The target is RimI, the bacterial acetylase of ribosomal protein S18: MQITYRLMTIEDYEEAYDLWIKCGNGLNDKDDSREGIEKYLKRNPTTSFVAVCEGKVVGVILCGHDGRRGIIQHACVSPDHRREGIGAKIVELALDALKAEGINKVLLVAFKKNEGGNAFWESQGFTLRDDLNYRNKALAEMVRIDPDYVKE

The starting design is a 76-residue minibinder: MRFDEDDPEDRRRFYLRAMYFFLRHYLDLPREEALARLRRMLRSYAGDDEALVEAMAREVYQAVEEGREPPGYVER

Predicted starting complex, target first:
Amino acid sequence: MQITYRLMTIEDYEEAYDLWIKCGNGLNDKDDSREGIEKYLKRNPTTSFVAVCEGKVVGVILCGHDGRRGIIQHACVSPDHRREGIGAKIVELALDALKAEGINKVLLVAFKKNEGGNAFWESQGFTLRDDLNYRNKALAEMVRIDPDYVKE
Amino acid sequence: MRFDEDDPEDRRRFYLRAMYFFLRHYLDLPREEALARLRRMLRSYAGDDEALVEAMAREVYQAVEEGREPPGYVER
Repeated sequence: MQITYRLMTIEDYEEAYDLWIKCGNGLNDKDDSREGIEKYLKRNPTTSFVAVCEGKVVGVILCGHDGRRGIIQHACVSPDHRREGIGAKIVELALDALKAEGINKVLLVAFKKNEGGNAFWESQGFTLRDDLNYRNKALAEMVRIDPDYVKE
Repeated sequence: MRFDEDDPEDRRRFYLRAMYFFLRHYLDLPREEALARLRRMLRSYAGDDEALVEAMAREVYQAVEEGREPPGYVER
């Protein structure tokens, strides 16, 4: 078994979408459309990576920055390849790429109930900030795709 | 409704919904090419069960043609 790592390109979209579905990432019909991901990769061409095993994408990290802060948007590893160090490696690659562009801090959000994901991020040195409010505002209508949410 | 990943019907409903949004990205392609991409994705879910792949492909394609978004998280 040999794992190789390289920059993500839009040609990886179909396999990345499949992985995001399998990993239960939060997805919507605009940002996570092929066009939405292509736009993101064009703006952030050097900071997203895939892990490839036997010609298949088995890990993905979608990551970028706004010139000041890095942001990890989607990170996942195939359930069939977990505990093989792939997650730590794709995070390392993304962080090194951000550092090379002069970024000094990286942020992400994860659902509080995602105990495994939160433990992983702590193990990678991402410190919880519990003194901030996260706020967002939709600028367009979007449809949630992923299944683990009850809308009230 | 919460998603139960151990419930085969919940897994199928989720995949059909995800494939509905997937297929919409390829509406500018010839029908047979869009279907080939859809079938490839469905094989990731259904493995070698070609009858299931074809049944799901028909269901997704019909939903896209009719503009009928499969139900998601709000059904109780």

The site combines a helical face of the target (E14, Y17, D18, I21, K22), the stretch from D29 to R34, and a loop near the C-terminus (V143 to V150). The binder lays its first helix across these regions, brings its second helix against target E14 and D18, and reaches target P147 from both strands. All structures and changes in binding here are computed; none is measured in the lab.

Each mutant is compared with the parent, the best design so far. Replacements always refer to the binder.

## Mutant 1: Y15F+R37H

For Y15F+R37H, the predicted result is a loss of binding relative to the parent. In the first helix, Y15 rests on target I21, whereas F15 only grazes target D18. In the second, R37 forms a salt bridge with target E14, which the shorter, mostly neutral histidine reduces to a hydrogen bond. Either change could be responsible, and neither is kept.

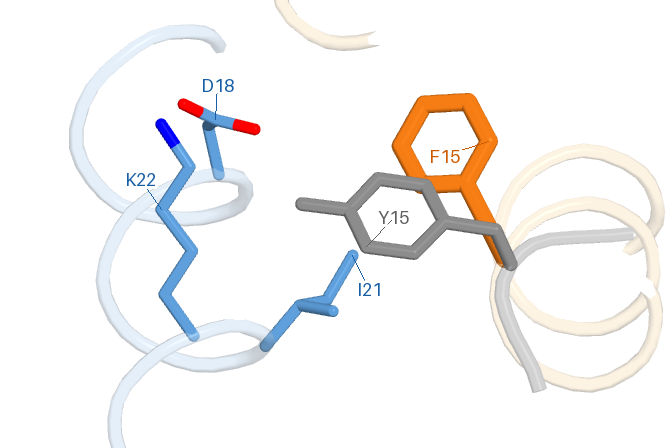
Y15F near target D18, I21 and K22, with the old side chain gray, the new one orange and target residues blue. Here and below, any dashes link polar atoms that lie close in one sampled model; the text goes by what most predictions agree on, which may be fewer bonds.

## Mutant 2: M41E+S44K

Set against the parent, M41E+S44K is predicted to bind far less well. In the parent's second helix, M41 lies against target E14 and D18, and S44 hydrogen-bonds to target D18 and K22. The mutant has no reliable placement, so its contacts cannot be read. Charge repulsion is a reasonable guess, since glutamate would face acids and lysine could meet another lysine.

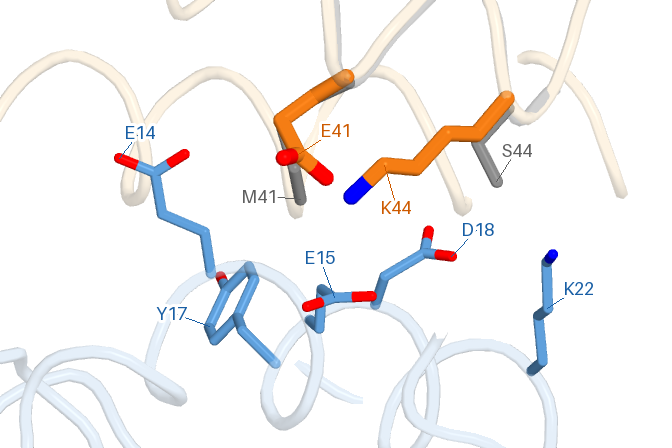
M41E+S44K laid onto the parent's pose, near target E14, D18 and K22.

## Mutant 3: Y26F+Y73H

Y26F+Y73H is predicted to leave binding about unchanged. Without its hydroxyl, position 26 in the first helix loses a hydrogen bond to target E14 but still leans on target R34. On the second strand, H73 gives up the tyrosine's contact with target P147. Both lost contacts seem dispensable in this design, but with nothing gained the parent stays.

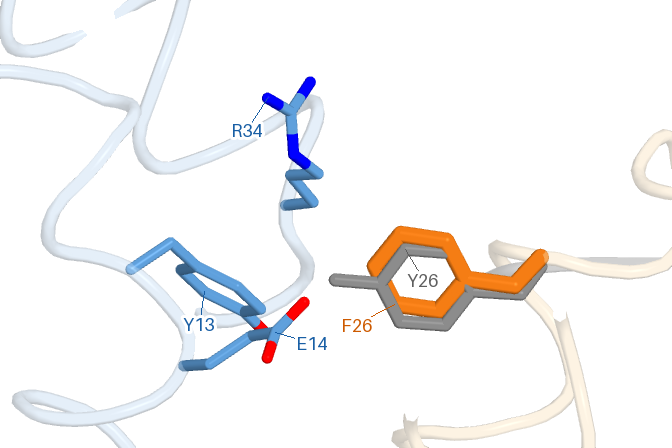
Y26F beside target Y13, E14 and R34.

## Mutant 4: S44L+Y73F

With S44L+Y73F in place, the binder is expected to bind better. L44 trades serine's side-chain hydrogen bonds for packing against target E15 and D18, with a backbone hydrogen bond to target K22. Even acidic residues offer carbon atoms for a leucine to cover. F73 stays on target P147.

Elsewhere, binder R17 gains a hydrogen bond to the backbone of target I145, binder A18 settles against target Y17, and binder Y26 releases target E14. The credit cannot be divided, and both replacements enter the new parent.

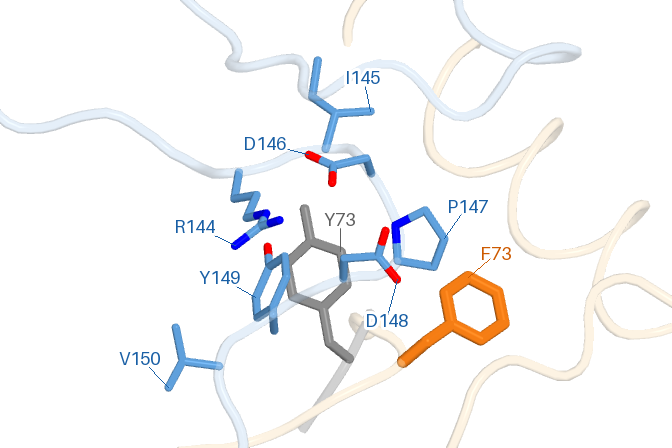
Y73F beside the target loop from R144 to V150.

## Mutant 5: R24I+L44Y

For R24I+L44Y, the prediction is a large loss of binding. R24, in the first helix, only brushes target D29, while L44 sits snugly on target E15 and D18. No dependable arrangement emerges for the mutant. Tyrosine may be too bulky at 44, although removing a positive charge near an aspartate could also matter.

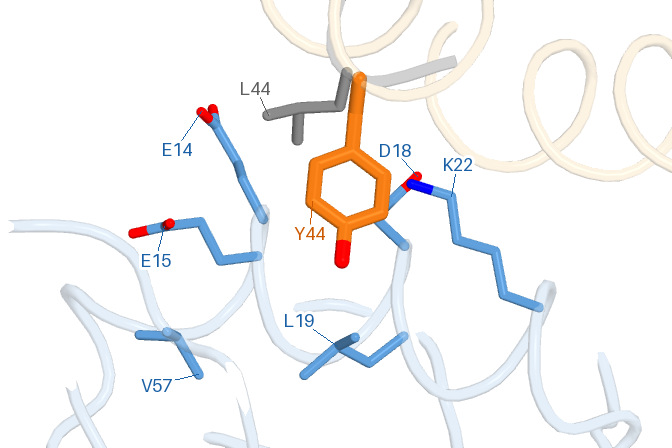
L44Y laid onto the parent's pose, near target E15, D18 and K22.

## Mutant 6: F22W+R37K

Compared with the parent, F22W+R37K is predicted to be much the weaker binder. W22, in the first helix, touches the same target residues as the phenylalanine: Y13, E14 and Y17. K37 keeps its charge but loses the salt bridge to target E14, as does binder R40. Binder R17 lets go of target I145, and binder M41 of target D18.

A new salt bridge from binder R24 to target D29 does not appear to compensate. Lysine may lack arginine's reach, or the larger ring may disturb the surroundings of target E14.

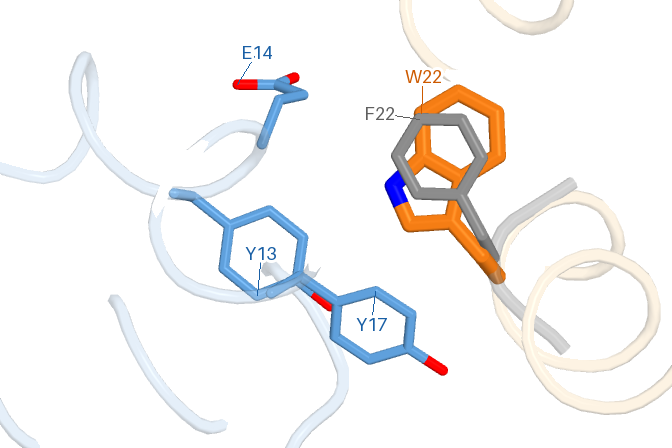
F22W against target Y13, E14 and Y17.

## Mutant 7: F14W+V74L

The calculations suggest that F14W+V74L weakens binding. From the first helix, F14 spans target I21, I145, D146 and P147. W14 keeps I21 and P147 but exchanges the others for target G24. On the second strand, V74 hardly reaches target V150, while L74 meets target D148 and Y149.

Binder H25 gains a hydrogen bond to target E35, but the links from binder R17 to target I145 and binder A18's packing on target Y17 disappear. The larger side chains may unsettle the first helix.

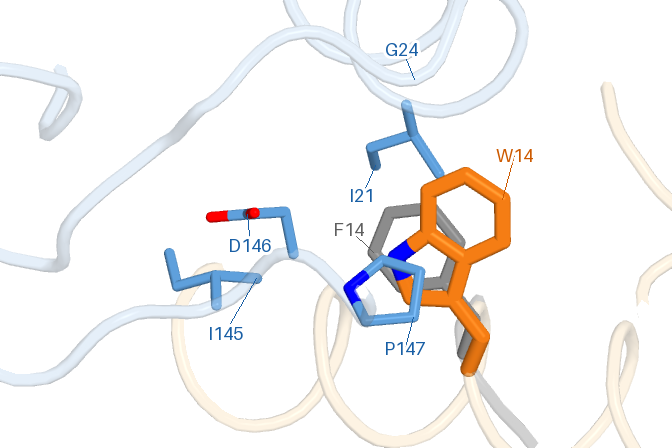
F14W among target I21, G24, I145, D146 and P147.

## Mutant 8: F21L+L44S

With F21L+L44S, the binder is expected to bind far worse. F21, in the first helix, bridges target D29, V143 and I145, and leucine offers a smaller surface with no flat ring. S44 undoes the leucine that covers target E15 and D18. The mutant cannot be placed with confidence. Since the starting design docks with serine at 44, suspicion leans toward F21L.

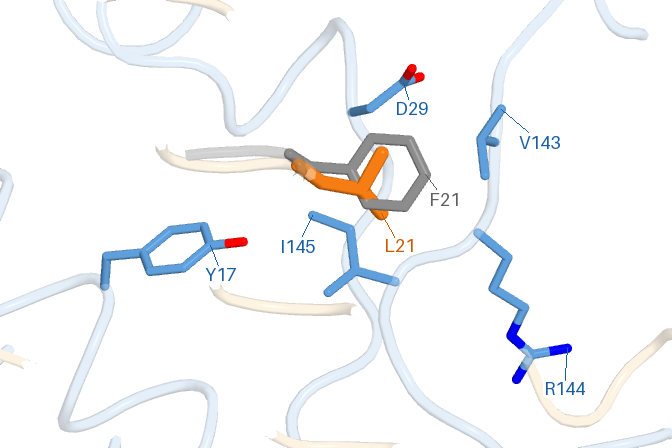
F21L near target Y17, D29, V143 and I145.

## Mutant 9: M19G+F21L

The predicted result for M19G+F21L is a steep drop in binding, with no trustworthy pose. Besides shrinking F21, this mutant removes the methionine that lies on target Y17. Glycine also tends to destabilize helices, so both packing and the first helix itself may suffer.

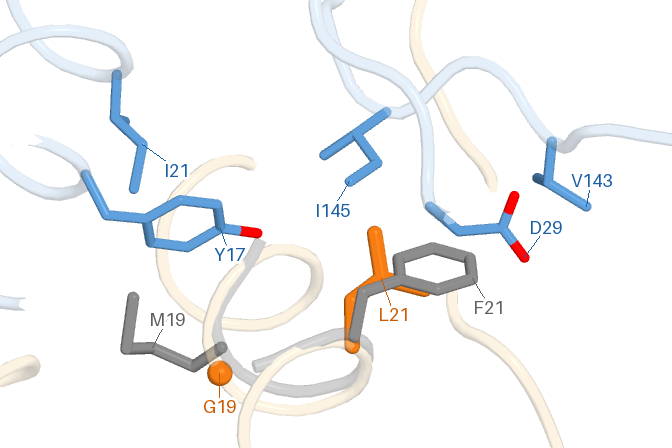
M19G+F21L laid onto the parent's pose, near target Y17, I21, D29, V143 and I145.

## Mutant 10: F21L+E69A

Against the parent, F21L+E69A is predicted to be far inferior, and its placement is again uncertain. E69 sits in a binder loop and scarcely contacts target V143, so alanine removes little from the interface. F21L has now accompanied a large predicted loss with three different partners. It is never tested alone, but the simplest inference is that target V143 and I145 need the aromatic ring.

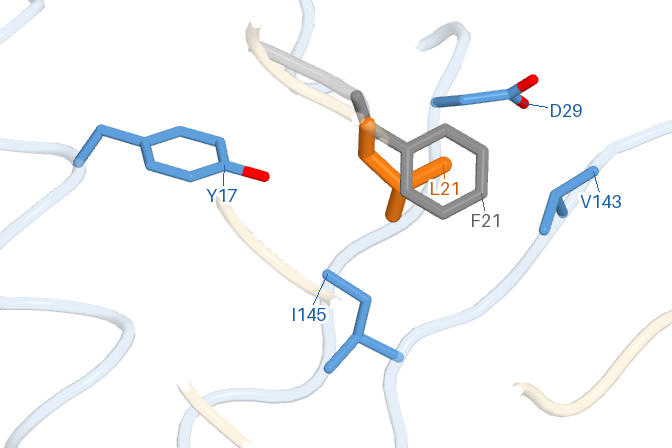
F21L beside target Y17, D29, V143 and I145.

## Mutant 11: H25F+E75Y

H25F+E75Y is predicted to strengthen binding. In the first helix, H25 touches only target S33, whereas F25 also reaches target Y17 and D29. On the second strand, E75 merely skims target Y149 and V150. Y75 lies against target P147 and Y149, and its backbone hydrogen-bonds to that of target D148. An aromatic ring plausibly suits this proline and tyrosine better than an acid does.

Binder Y26 picks up target Y13 and regains its bond to target E14, while binder L44 loses its bond to target K22. This mutant becomes the parent.

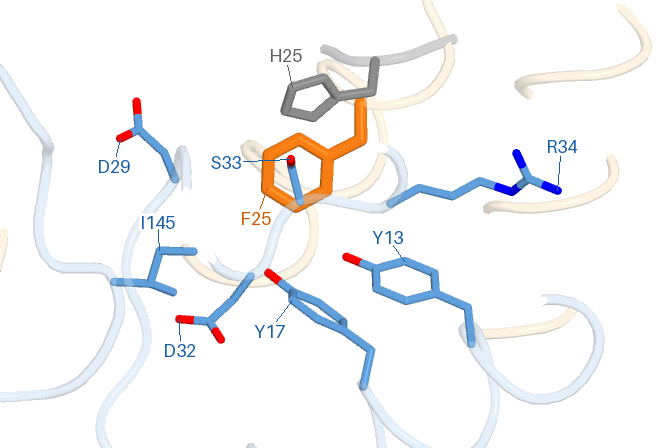
H25F among target Y13, Y17, D29, S33 and R34.

## Mutant 12: F3I+F73Y

Carrying F3I+F73Y, the binder is expected to bind much more weakly. In the parent, F3 on the first strand and F73 on the second both press on target P147, and F73 makes a backbone hydrogen bond with target D148. The binder now shifts, and neither new residue holds a lasting contact. Tyrosine at 73 does reach the proline in the starting design, so losing the ring at 3 may be the greater problem.

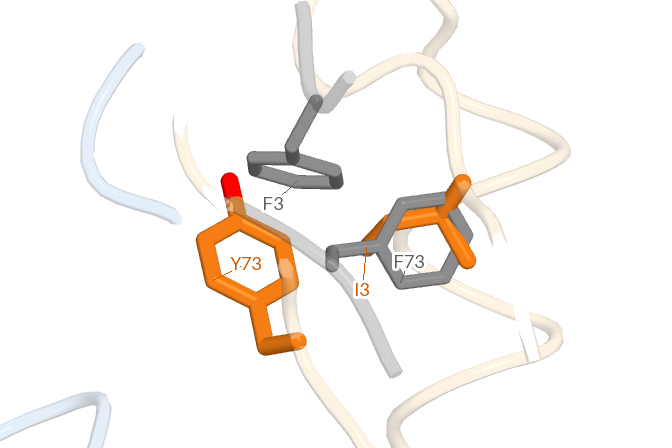
F3I+F73Y, with the parent binder laid onto the mutant's pose.

## Mutant 13: F25L+F73N

For F25L+F73N, binding is predicted to fall far below the parent's, and the binder changes position. L25 keeps target S33 and gains Y13 but leaves Y17 and D29. The small, polar N73 loses hold of target P147 and D148. Binder Y26 also loses its contacts, although binder L44 recovers its bond to target K22.

Histidine at 73 loses the proline at little predicted cost in mutant 3, so that contact alone may not explain this result.

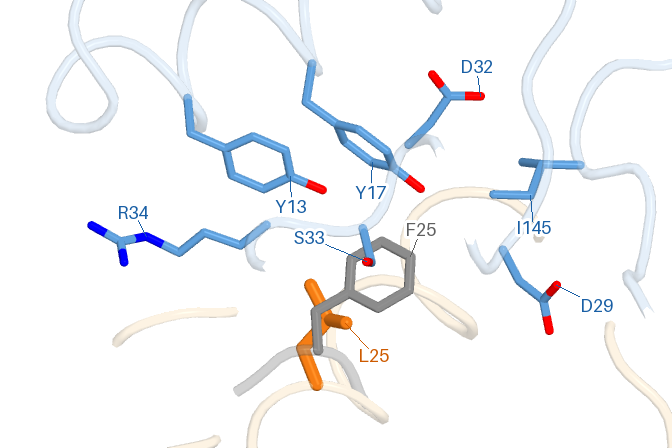
F25L near target Y13, Y17, D29 and S33.

## Mutant 14: F14T+F25M

Set beside the parent, F14T+F25M is predicted to be the superior binder. T14 retains target P147 but gives up I21 and D146. M25 leaves target D29 and spreads across Y13, Y17, S33 and R34, perhaps because its flexible chain follows an uneven surface well.

Binder Y15 now rests on target D18, and binder L44 engages target E15 and K22, while binder Y26 releases target Y13 and E14. The helices may seat better overall, though neither replacement can be credited separately. Both pass into the new parent.

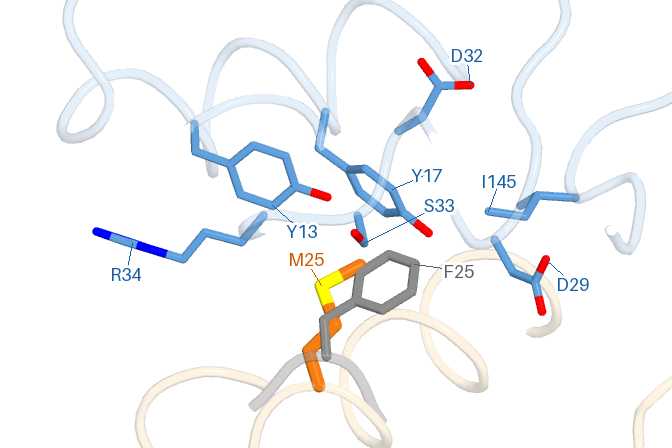
F25M among target Y13, Y17, D29, S33 and R34.

## Mutant 15: Y15L+Y75S

Y15L+Y75S is predicted to weaken binding sharply, leaving no credible docked structure. In the parent, Y15 covers target D18 and I21 and hydrogen-bonds to D18, a bond that leucine's side chain cannot make. Y75 covers target P147, D148 and Y149, far more than serine could. Losing either ring might be enough.

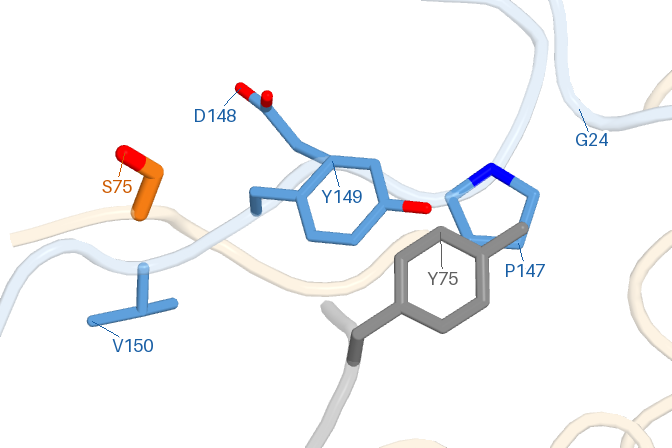
Y75S laid onto the parent's pose, near target P147, D148 and Y149.

## Mutant 16: T14A+L44I

With T14A+L44I, the binder is expected to bind far worse, and it finds no settled position. Alanine trims the side chain touching target P147. Isoleucine matches leucine in size but branches nearer the backbone, which may spoil the fit against target E15 and D18. The parent's contacts do not readily explain so large an effect from such modest changes.

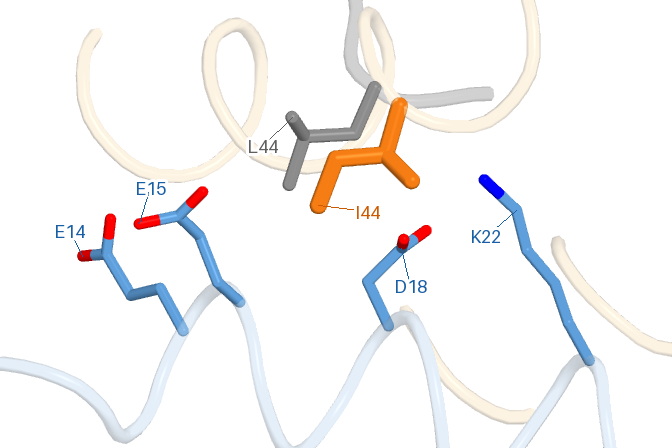
L44I laid onto the parent's pose, near target E14, E15, D18 and K22.

## Mutant 17: Y15W+L44N

For Y15W+L44N, the computed result is a large loss of binding, without a reliable pose. Tryptophan enlarges the ring beside target D18 and I21 and removes the hydroxyl. Asparagine puts a polar amide where leucine packs against target E15 and D18. Every departure from L44 has coincided with a large predicted loss, though always alongside another replacement.

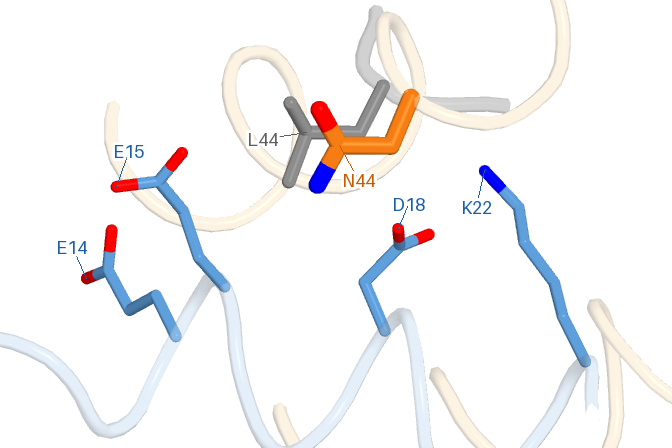
L44N laid onto the parent's pose, near target E14, E15, D18 and K22.

## Mutant 18: F22K+Y75V

Relative to the parent, F22K+Y75V is predicted to bind far more poorly and cannot be reliably positioned. Lysine might seem a good partner for target E14, but F22 also lies against target Y17, and a charged chain probably replaces that packing badly. Valine at 75 is likely too short to span target P147 to Y149.

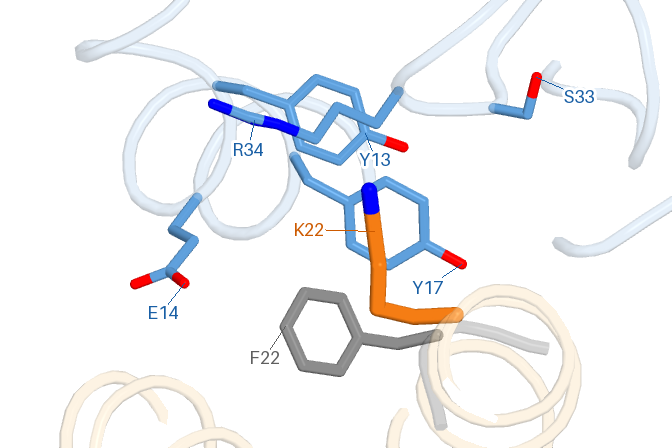
F22K laid onto the parent's pose, near target Y13, E14 and Y17.

## Mutant 19: A18L+V74K

The calculations have A18L+V74K greatly weakening binding, with no well-defined placement. A18 brings the first helix close to target Y17 and I21, and its backbone hydrogen-bonds to Y17, so leucine may have no room. V74 now sits against target D148 and V150, and lysine would swap that compact contact for a long, charged chain. The parent stays.

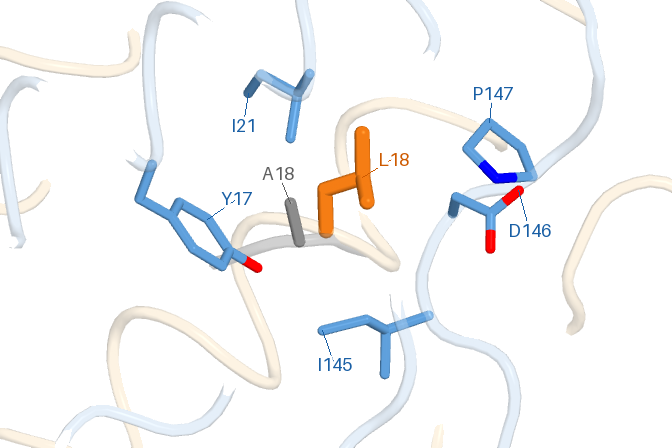
A18L near target Y17, I21 and P147.

## What the target wants

The best design is mutant 14, which carries F14T+H25M+S44L+Y73F+E75Y relative to the start. It is predicted to bind far better than the starting design, with a confidently modelled interface.

Its sequence is: MRFDEDDPEDRRRTYLRAMYFFLRMYLDLPREEALARLRRMLRLYAGDDEALVEAMAREVYQAVEEGREPPGFVYR

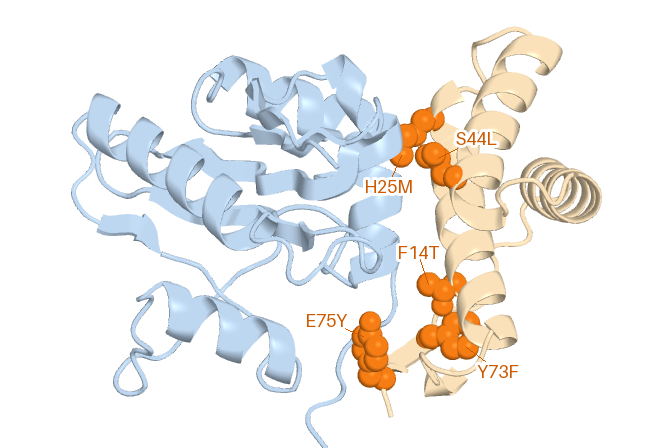
The final complex, with the target pale blue, the binder pale orange and side chains that differ from the start as orange spheres.

Because replacements come in pairs, the preferences at single positions are inferences. In the binder's first helix, the predictions favor a small A18 against target Y17 and I21, flanked by M19 and F22 on target Y17 and Y15 on target D18 and I21. F21, over target V143 and I145, has the most consistent support. Flexible methionine suits 25, threonine suffices at 14, and R17 ties the helix to the backbone of the target loop.

In the second helix, they favor arginines at 37 and 40 for target E14, with uncharged M41 and L44 covering the neighboring acidic surface. On the strands, they favor aromatic rings at 3, 73 and 75 around target P147, a compact V74, and backbone hydrogen bonds to target D148.

The predictions argue against tryptophan at 14, 15 or 22, extra bulk at 18, new charges at packing positions, and loss of the rings at 3, 21 or 75. Even substitutions that look conservative, such as lysine for R37 or isoleucine for L44, appear only in mutants predicted to bind far worse.